Mutational analysis of a minibinder against Hfq

The target was Hfq, a bacterial RNA-binding protein that helps small regulatory RNAs pair with messenger RNAs.

Target sequence: MAKSQINVQDQFLNKVRKEKIWVNVQLTTGKELEGYITSFDNFSLILKSSTDQLIYKHAISCISPYDKTGKFQTFEEKPGT

The site lay mainly on the β-strands of Hfq, where Leu27, Leu33, Ile46, Leu54, Ile55 and Tyr56 offered nonpolar surface alongside the polar Thr38, Ser39, Asp41 and Asp52. An adjoining loop contributed Asn42 and Phe43. The binder, 71 residues long, met this surface with a short strand, its flanking loops and two helices.

Starting binder sequence: SNEEEGVVPLSSPKTVRKRMKITKKRIEKYEKEIEDNKGDPEKVARAKSYLAGAERVYEELKEILEELENQ

Computed backbone of the complex, before any changes:
Amino acid sequence: MAKSQINVQDQFLNKVRKEKIWVNVQLTTGKELEGYITSFDNFSLILKSSTDQLIYKHAISCISPYDKTGKFQTFEEKPGT
Amino acid sequence: SNEEEGVVPLSSPKTVRKRMKITKKRIEKYEKEIEDNKGDPEKVARAKSYLAGAERVYEELKEILEELENQ
Repeated sequence: MAKSQINVQDQFLNKVRKEKIWVNVQLTTGKELEGYITSFDNFSLILKSSTDQLIYKHAISCISPYDKTGKFQTFEEKPGT
Repeated sequence: SNEEEGVVPLSSPKTVRKRMKITKKRIEKYEKEIEDNKGDPEKVARAKSYLAGAERVYEELKEILEELENQ
């Protein structure tokens, strides 16, 4: 129940981390950053690009994988279709 | 400066060390939660999940620090 719901966001983050998928990170301010997500915990992620940055999850509006095989995906839990 | 926007550039050793210290305290907190809650499987599972994430972040910060100091 609770652990299955929190794993949807973690499943996405683990996939882009493990597969080294270039992502676009849109902040709640509208600013956009790009890079690879190399690690994350329950509060933040590290985005590796020309400058490494730690980004708090509460500041993220959405994360979009560069390969564009899927639609834009946010940190929002989307438990099912 | 812009930490209120939720983005922390990891471009100086001092900043990275500060983030490592913060993350290390979280690791120690989760380790204590696991020890203190051995009789509650749900609390232990949650703390272990948080611990695993924090440990990966700590290791990444350590690698970043080593790269910055070797430049």

Each variant carried one mutation and was compared with the working design, the best found up to that point. All structures, and all gains, losses and neutral effects, were computed rather than measured.

1. Proline 9 to valine altered a residue of the binder's strand that only grazed Hfq Asp52 and Gln53. Introducing it gave no real shift in predicted binding, and proline was kept. Valine grazed the same pair, and new packing between binder Glu60 and Hfq Ser39 brought no evident benefit.

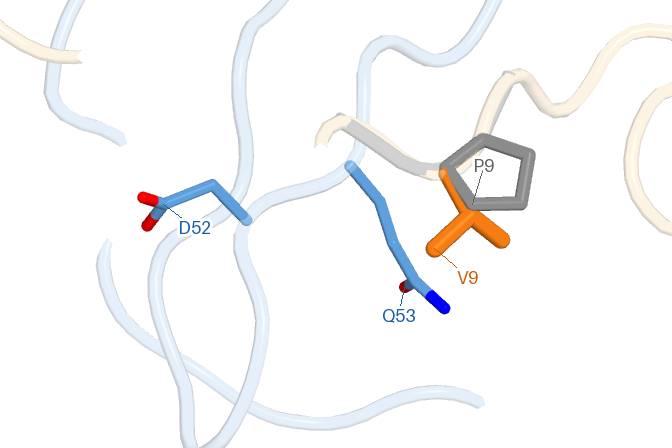
Proline 9 to valine beside Hfq Asp52 and Gln53, with the old side chain in gray, the new one in orange and target residues in blue. These views use one predicted model apiece and draw its polar contacts as dashes; the description keeps to bonds found in a majority of the models.

2. Arginine 19 to glutamate reversed the charge of a first-helix residue that hydrogen-bonded to Hfq Tyr56. The computed verdict was a probable improvement, and this variant became the working design. Glutamate kept the hydrogen bond and also packed against Hfq Leu54, while binder Val8 gained contact with Tyr56 and binder Glu60 a hydrogen bond to Hfq Ser39. A closer fit against the target's strands may explain the gain.

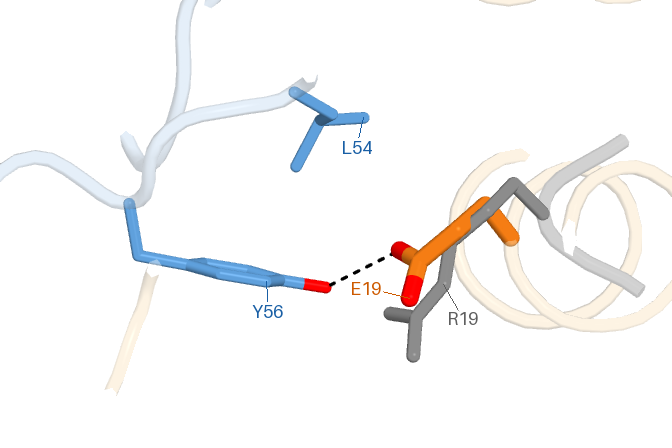
Arginine 19 to glutamate, with Hfq Leu54 and Tyr56.

3. Arginine 56 to isoleucine, in the second helix, removed a positive charge lying against the likewise positive Hfq Arg17. This mutation was predicted to hurt binding and was discarded. Isoleucine rested on Hfq Ser39 instead, and binder Val8 lost its packing against Hfq Leu54. The lost contacts perhaps outweighed any relief from repulsion.

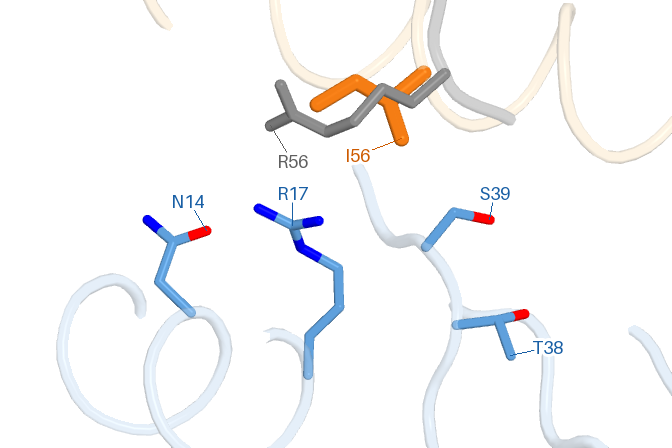
Arginine 56 to isoleucine, with Hfq Asn14, Arg17, Thr38 and Ser39.

4. Glutamate 42 to arginine changed a second-helix residue in marginal contact with Hfq Lys3. With this mutation made, recognition was expected to continue essentially unaltered, and glutamate stayed. Arginine found no stable partner, consistent with a peripheral position, and binder Arg56 ceased to pack against Hfq Arg17 without apparent cost.

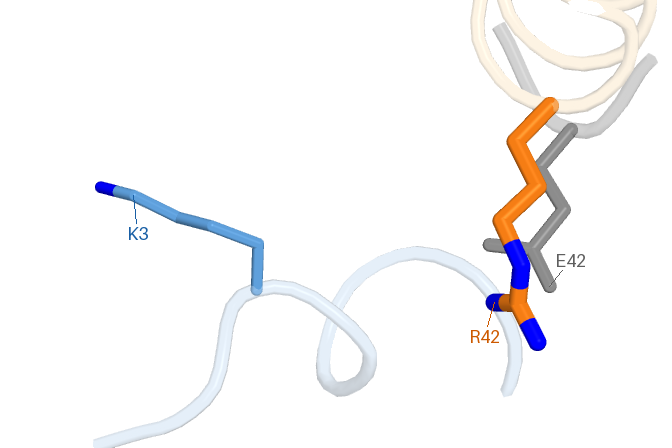
Glutamate 42 to arginine, with Hfq Lys3.

5. Glutamate 60 to tryptophan replaced a second-helix residue that hydrogen-bonded to Hfq Thr38 and Ser39 and lay against Ile46. The result was a decline in predicted binding, and the variant was dropped. Tryptophan packed against Thr38 and Ile46 but bonded only to Thr38, suggesting that extra bulk was a poor exchange for a carboxylate able to engage both polar residues.

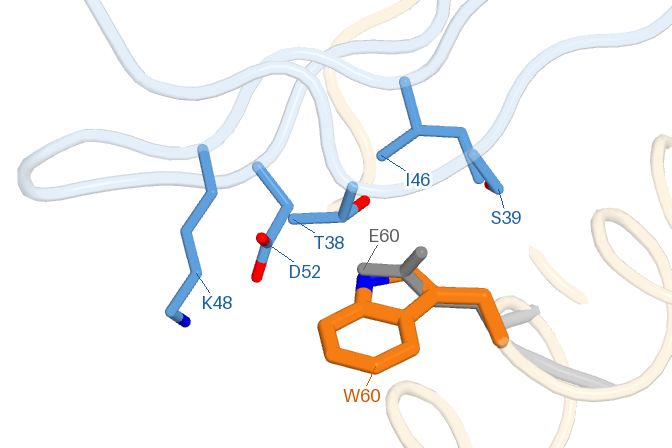
Glutamate 60 to tryptophan, with Hfq Thr38, Ser39 and Ile46.

6. Valine 57 to tyrosine enlarged a second-helix side chain seated on Hfq Ser39, Phe40 and Asp41. The modelled effect was a severe impairment, so valine was retained. The variant could not be placed reliably on Hfq, plausibly because an aromatic ring would not fit where the helix lay close to the target.

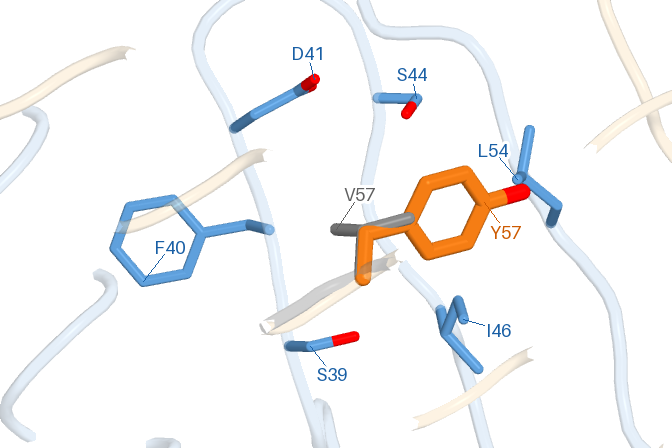
Valine 57 to tyrosine, overlaid on the working design's pose, with Hfq Ser39, Phe40 and Asp41.

7. Glutamate 3 to alanine trimmed a loop residue near the binder's amino terminus that had no lasting contact with Hfq. It did not appreciably change predicted binding and was not adopted. Alanine was equally unengaged, so the position probably lay outside the interface.

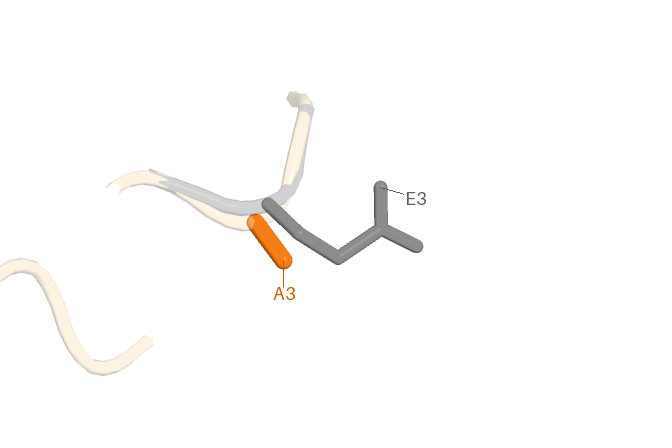
Glutamate 3 to alanine, with no Hfq residue near enough to draw.

8. Leucine 10 to threonine changed the loop residue just after the binder's strand. Leucine packed against Hfq Ile46, Asp52, Gln53 and Leu54 and shared a backbone hydrogen bond with Asp52. Were the mutation made, recognition was predicted to deteriorate sharply, so leucine remained. No dependable bound arrangement emerged; the shorter, more polar threonine presumably could not reproduce leucine's packing.

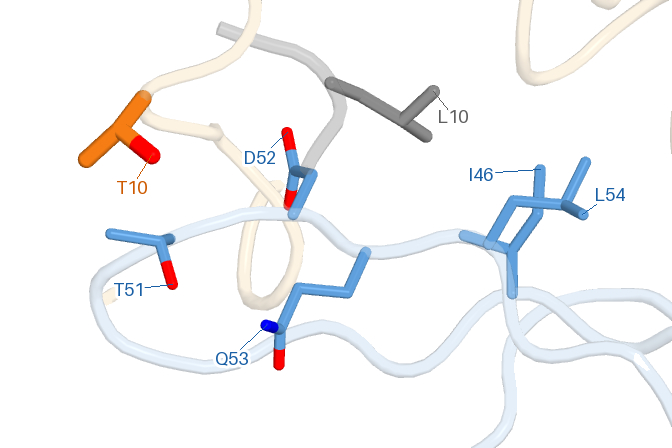
Leucine 10 to threonine, overlaid on the working design's pose, with Hfq Ile46, Asp52, Gln53 and Leu54.

9. Tyrosine 30 to arginine replaced a first-helix residue hydrogen-bonded to Hfq Asn42. Introducing it produced little shift in computed binding, and the working design stood. Arginine merely brushed Hfq Asn42 and Phe43, which suggested that the tyrosine's bond was dispensable.

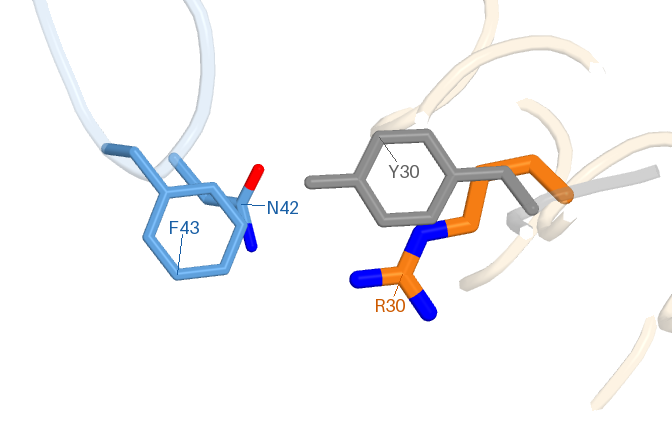
Tyrosine 30 to arginine, with Hfq Asn42 and Phe43.

10. Glutamate 60 to proline revisited the residue that engaged Hfq Thr38, Ser39 and Ile46. The prediction was a large impairment, and the variant was rejected. Proline kept only the Ile46 contact, and binder Leu10, Glu19 and Tyr30 lost interactions with Hfq Ile46, Leu54 and Asn42, respectively. Lacking both a polar side chain and a backbone amide hydrogen, proline probably disturbed the helix as well as forfeiting the bonds to Hfq.

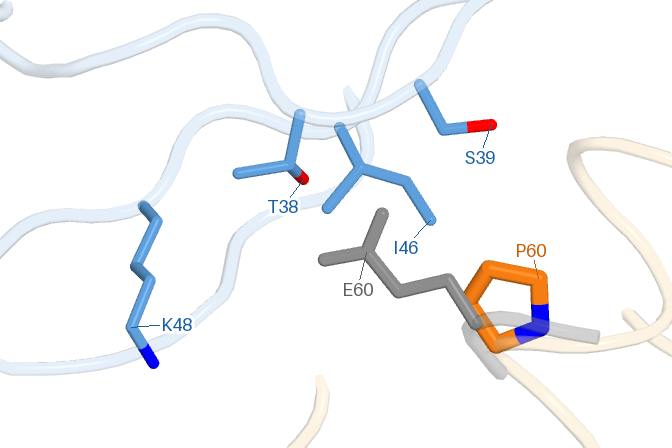
Glutamate 60 to proline, with Hfq Thr38, Ser39 and Ile46.

11. Leucine 10 to tyrosine put an aromatic ring where leucine met Hfq Ile46 and Asp52 through Leu54. In the model it hurt binding badly, and it was set aside. The binder's position became uncertain, possibly because the long, rigid side chain did not match the space leucine had occupied.

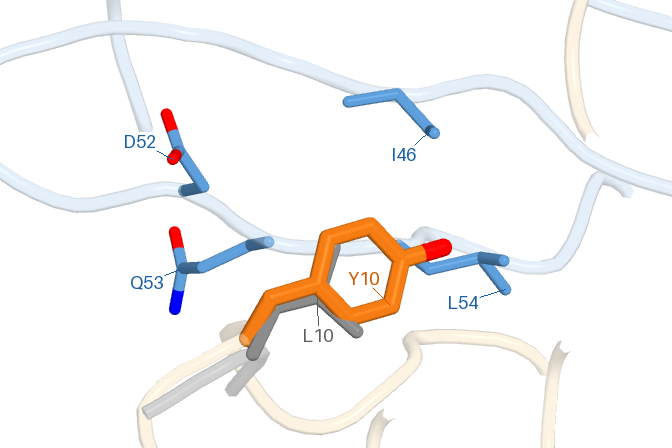
Leucine 10 to tyrosine, overlaid on the working design's pose, with Hfq Ile46, Asp52, Gln53 and Leu54.

12. Alanine 54 to asparagine lengthened a second-helix residue that scarcely reached Hfq Asp41. With this mutation, recognition was expected to improve, and the variant, which also carried Glu19, became the working design. Asparagine packed against Hfq Asp41 and hydrogen-bonded to Asn42. Its small amide apparently supplied the reach and polarity that a methyl group lacked at this polar patch.

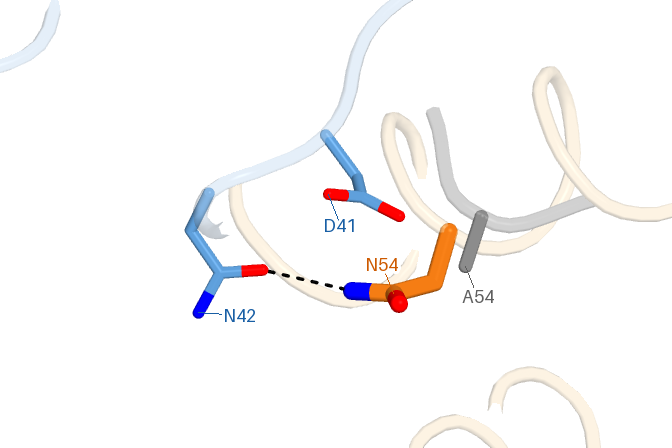
Alanine 54 to asparagine, with Hfq Asp41 and Asn42.

13. Glutamate 5 to aspartate shortened a loop residue that lightly touched Hfq Ala59. It yielded no clear shift in predicted binding and was not carried forward. Aspartate made only glancing contact with Hfq Thr29 and Ala59, so neither acid seemed to contribute much.

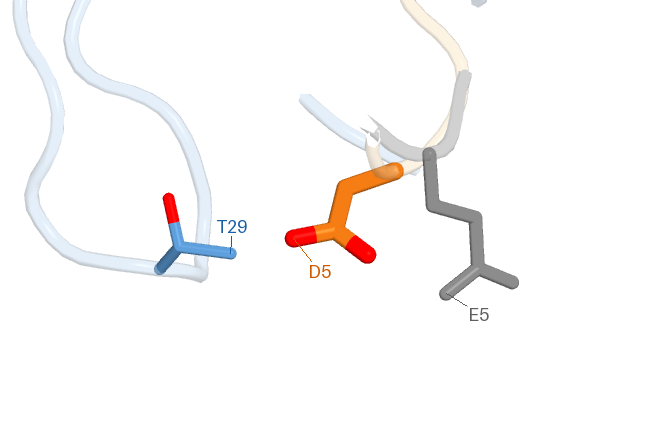
Glutamate 5 to aspartate, with Hfq Thr29.

14. Leucine 10 to methionine exchanged the branched side chain on Hfq Ile46 and Asp52 through Leu54 for an unbranched one of similar size. The computed outcome was a major impairment, and leucine was kept. The binder adopted a different pose, in which methionine had no persistent contact with Hfq. Hydrophobicity alone thus appeared insufficient without leucine's shape.

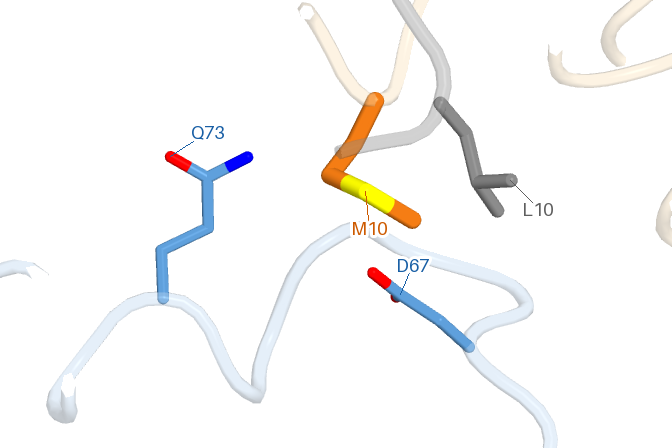
Leucine 10 to methionine, with the working design overlaid on the variant's pose, near Hfq Asp67 and Gln73.

15. Glutamate 19 to aspartate removed one methylene group from the residue that lay on Hfq Leu54 and bonded to Tyr56. This was predicted to hurt binding greatly, and glutamate stayed. No reliable complex was obtained. Because the charge was conserved, the likelier cause was that aspartate could not reach as far.

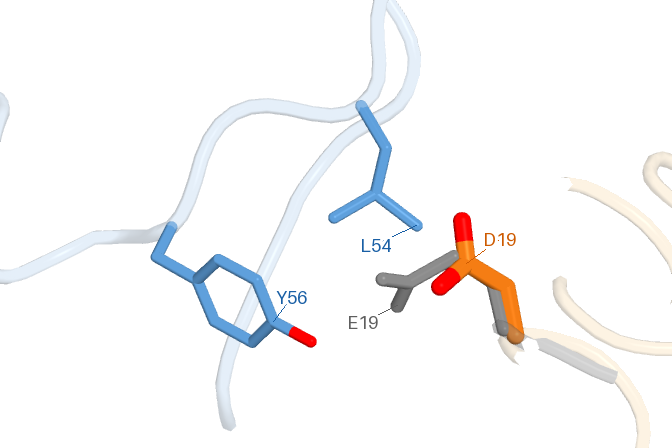
Glutamate 19 to aspartate, overlaid on the working design's pose, with Hfq Leu54 and Tyr56.

16. Valine 57 to alanine reduced the side chain resting on Hfq Ser39, Phe40 and Asp41. Once it was made, modelled recognition deteriorated steeply, and the variant was discarded. As with tyrosine, the binder had no well-defined placement, suggesting that this position had to be filled without being crowded.

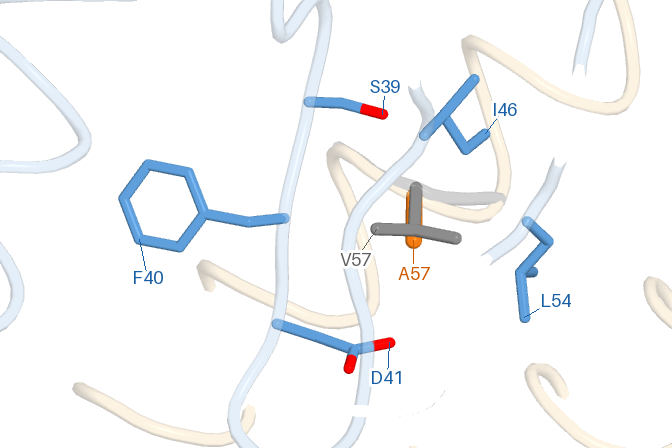
Valine 57 to alanine, overlaid on the working design's pose, with Hfq Ser39, Phe40 and Asp41.

17. Glutamate 19 to tryptophan substituted a large aromatic group for the acid contacting Hfq Leu54 and Tyr56. Introducing it brought a decline in predicted binding, so it was not kept. Tryptophan packed against both residues but lacked the hydrogen bond to Tyr56. Binder Val8 also lost its packing on Tyr56, and binder Glu60 lost its bond to Hfq Ser39 and lay near the like-charged Hfq Asp52. These costs seemingly exceeded the value of a new salt bridge from binder Glu67 to Hfq Lys48.

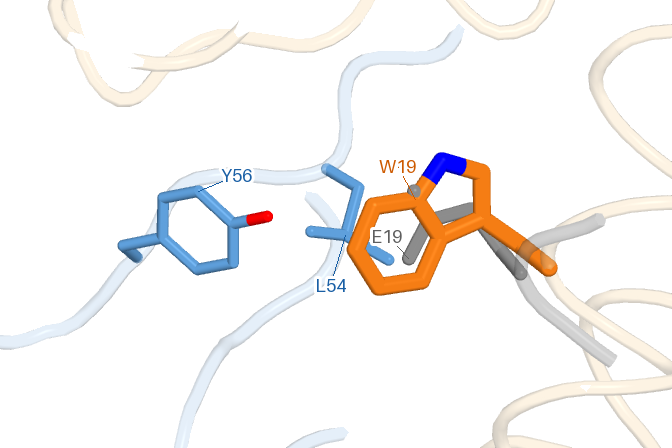
Glutamate 19 to tryptophan, with Hfq Leu54 and Tyr56.

18. Leucine 10 to lysine placed a positive charge at the position contacting Hfq Ile46, Asp52, Gln53 and Leu54. The predicted effect was a severe impairment, and the working design was unchanged. The binder moved to another pose, with lysine just skimming Hfq Gln73. Despite the nearby aspartate, the original site appeared to favor leucine's nonpolar packing over a charged partner.

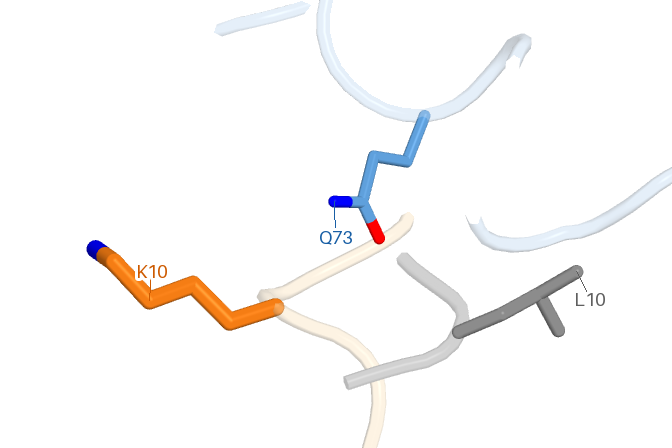
Leucine 10 to lysine, with the working design overlaid on the variant's pose, near Hfq Gln73.

The best design overall combined arginine 19 to glutamate with alanine 54 to asparagine. It was predicted to bind better than the starting design, and its interface was modelled with confidence.

Final binder sequence: SNEEEGVVPLSSPKTVRKEMKITKKRIEKYEKEIEDNKGDPEKVARAKSYLAGNERVYEELKEILEELENQ

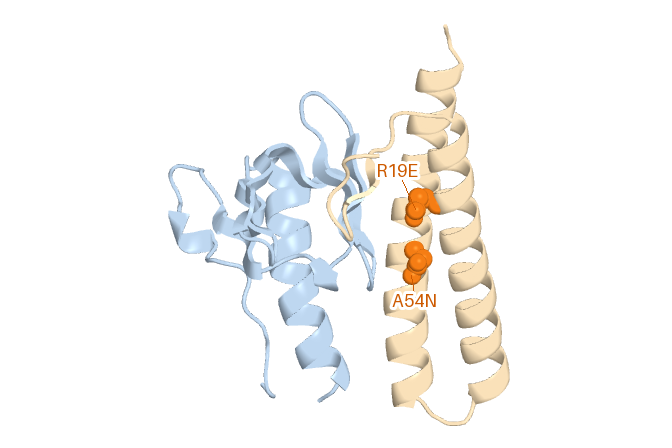
The final complex, with Hfq in pale blue, the binder in pale orange and the mutated side chains, Glu19 and Asn54, as orange spheres.

Taken together, the predictions favored a binder that paired its backbone with the Hfq strand from Asp52 to Tyr56, using binder Gly6, Val8 and Leu10, while binder Val7 covered Hfq Leu27, Leu33 and Ile55. Of these binder positions only Leu10 was varied, and it tolerated none of the replacements tried. It and binder Val57, seated on Hfq Ser39 through Asp41, appeared to need branched nonpolar side chains of closely matched size.

Around these anchors, the predictions favored polar binder residues of suitable reach: Glu19 for Hfq Leu54 and Tyr56, Asn54 for Hfq Asp41 and Asn42, and Glu60 for Hfq Thr38 and Ser39. They argued against reshaping either anchor, shortening Glu19, placing tryptophan at 19 or 60, or putting proline at 60. They also preferred binder Arg56 to isoleucine despite the neighboring like charge, whereas the mutations tried at binder positions 3, 5, 9, 30 and 42 made little difference.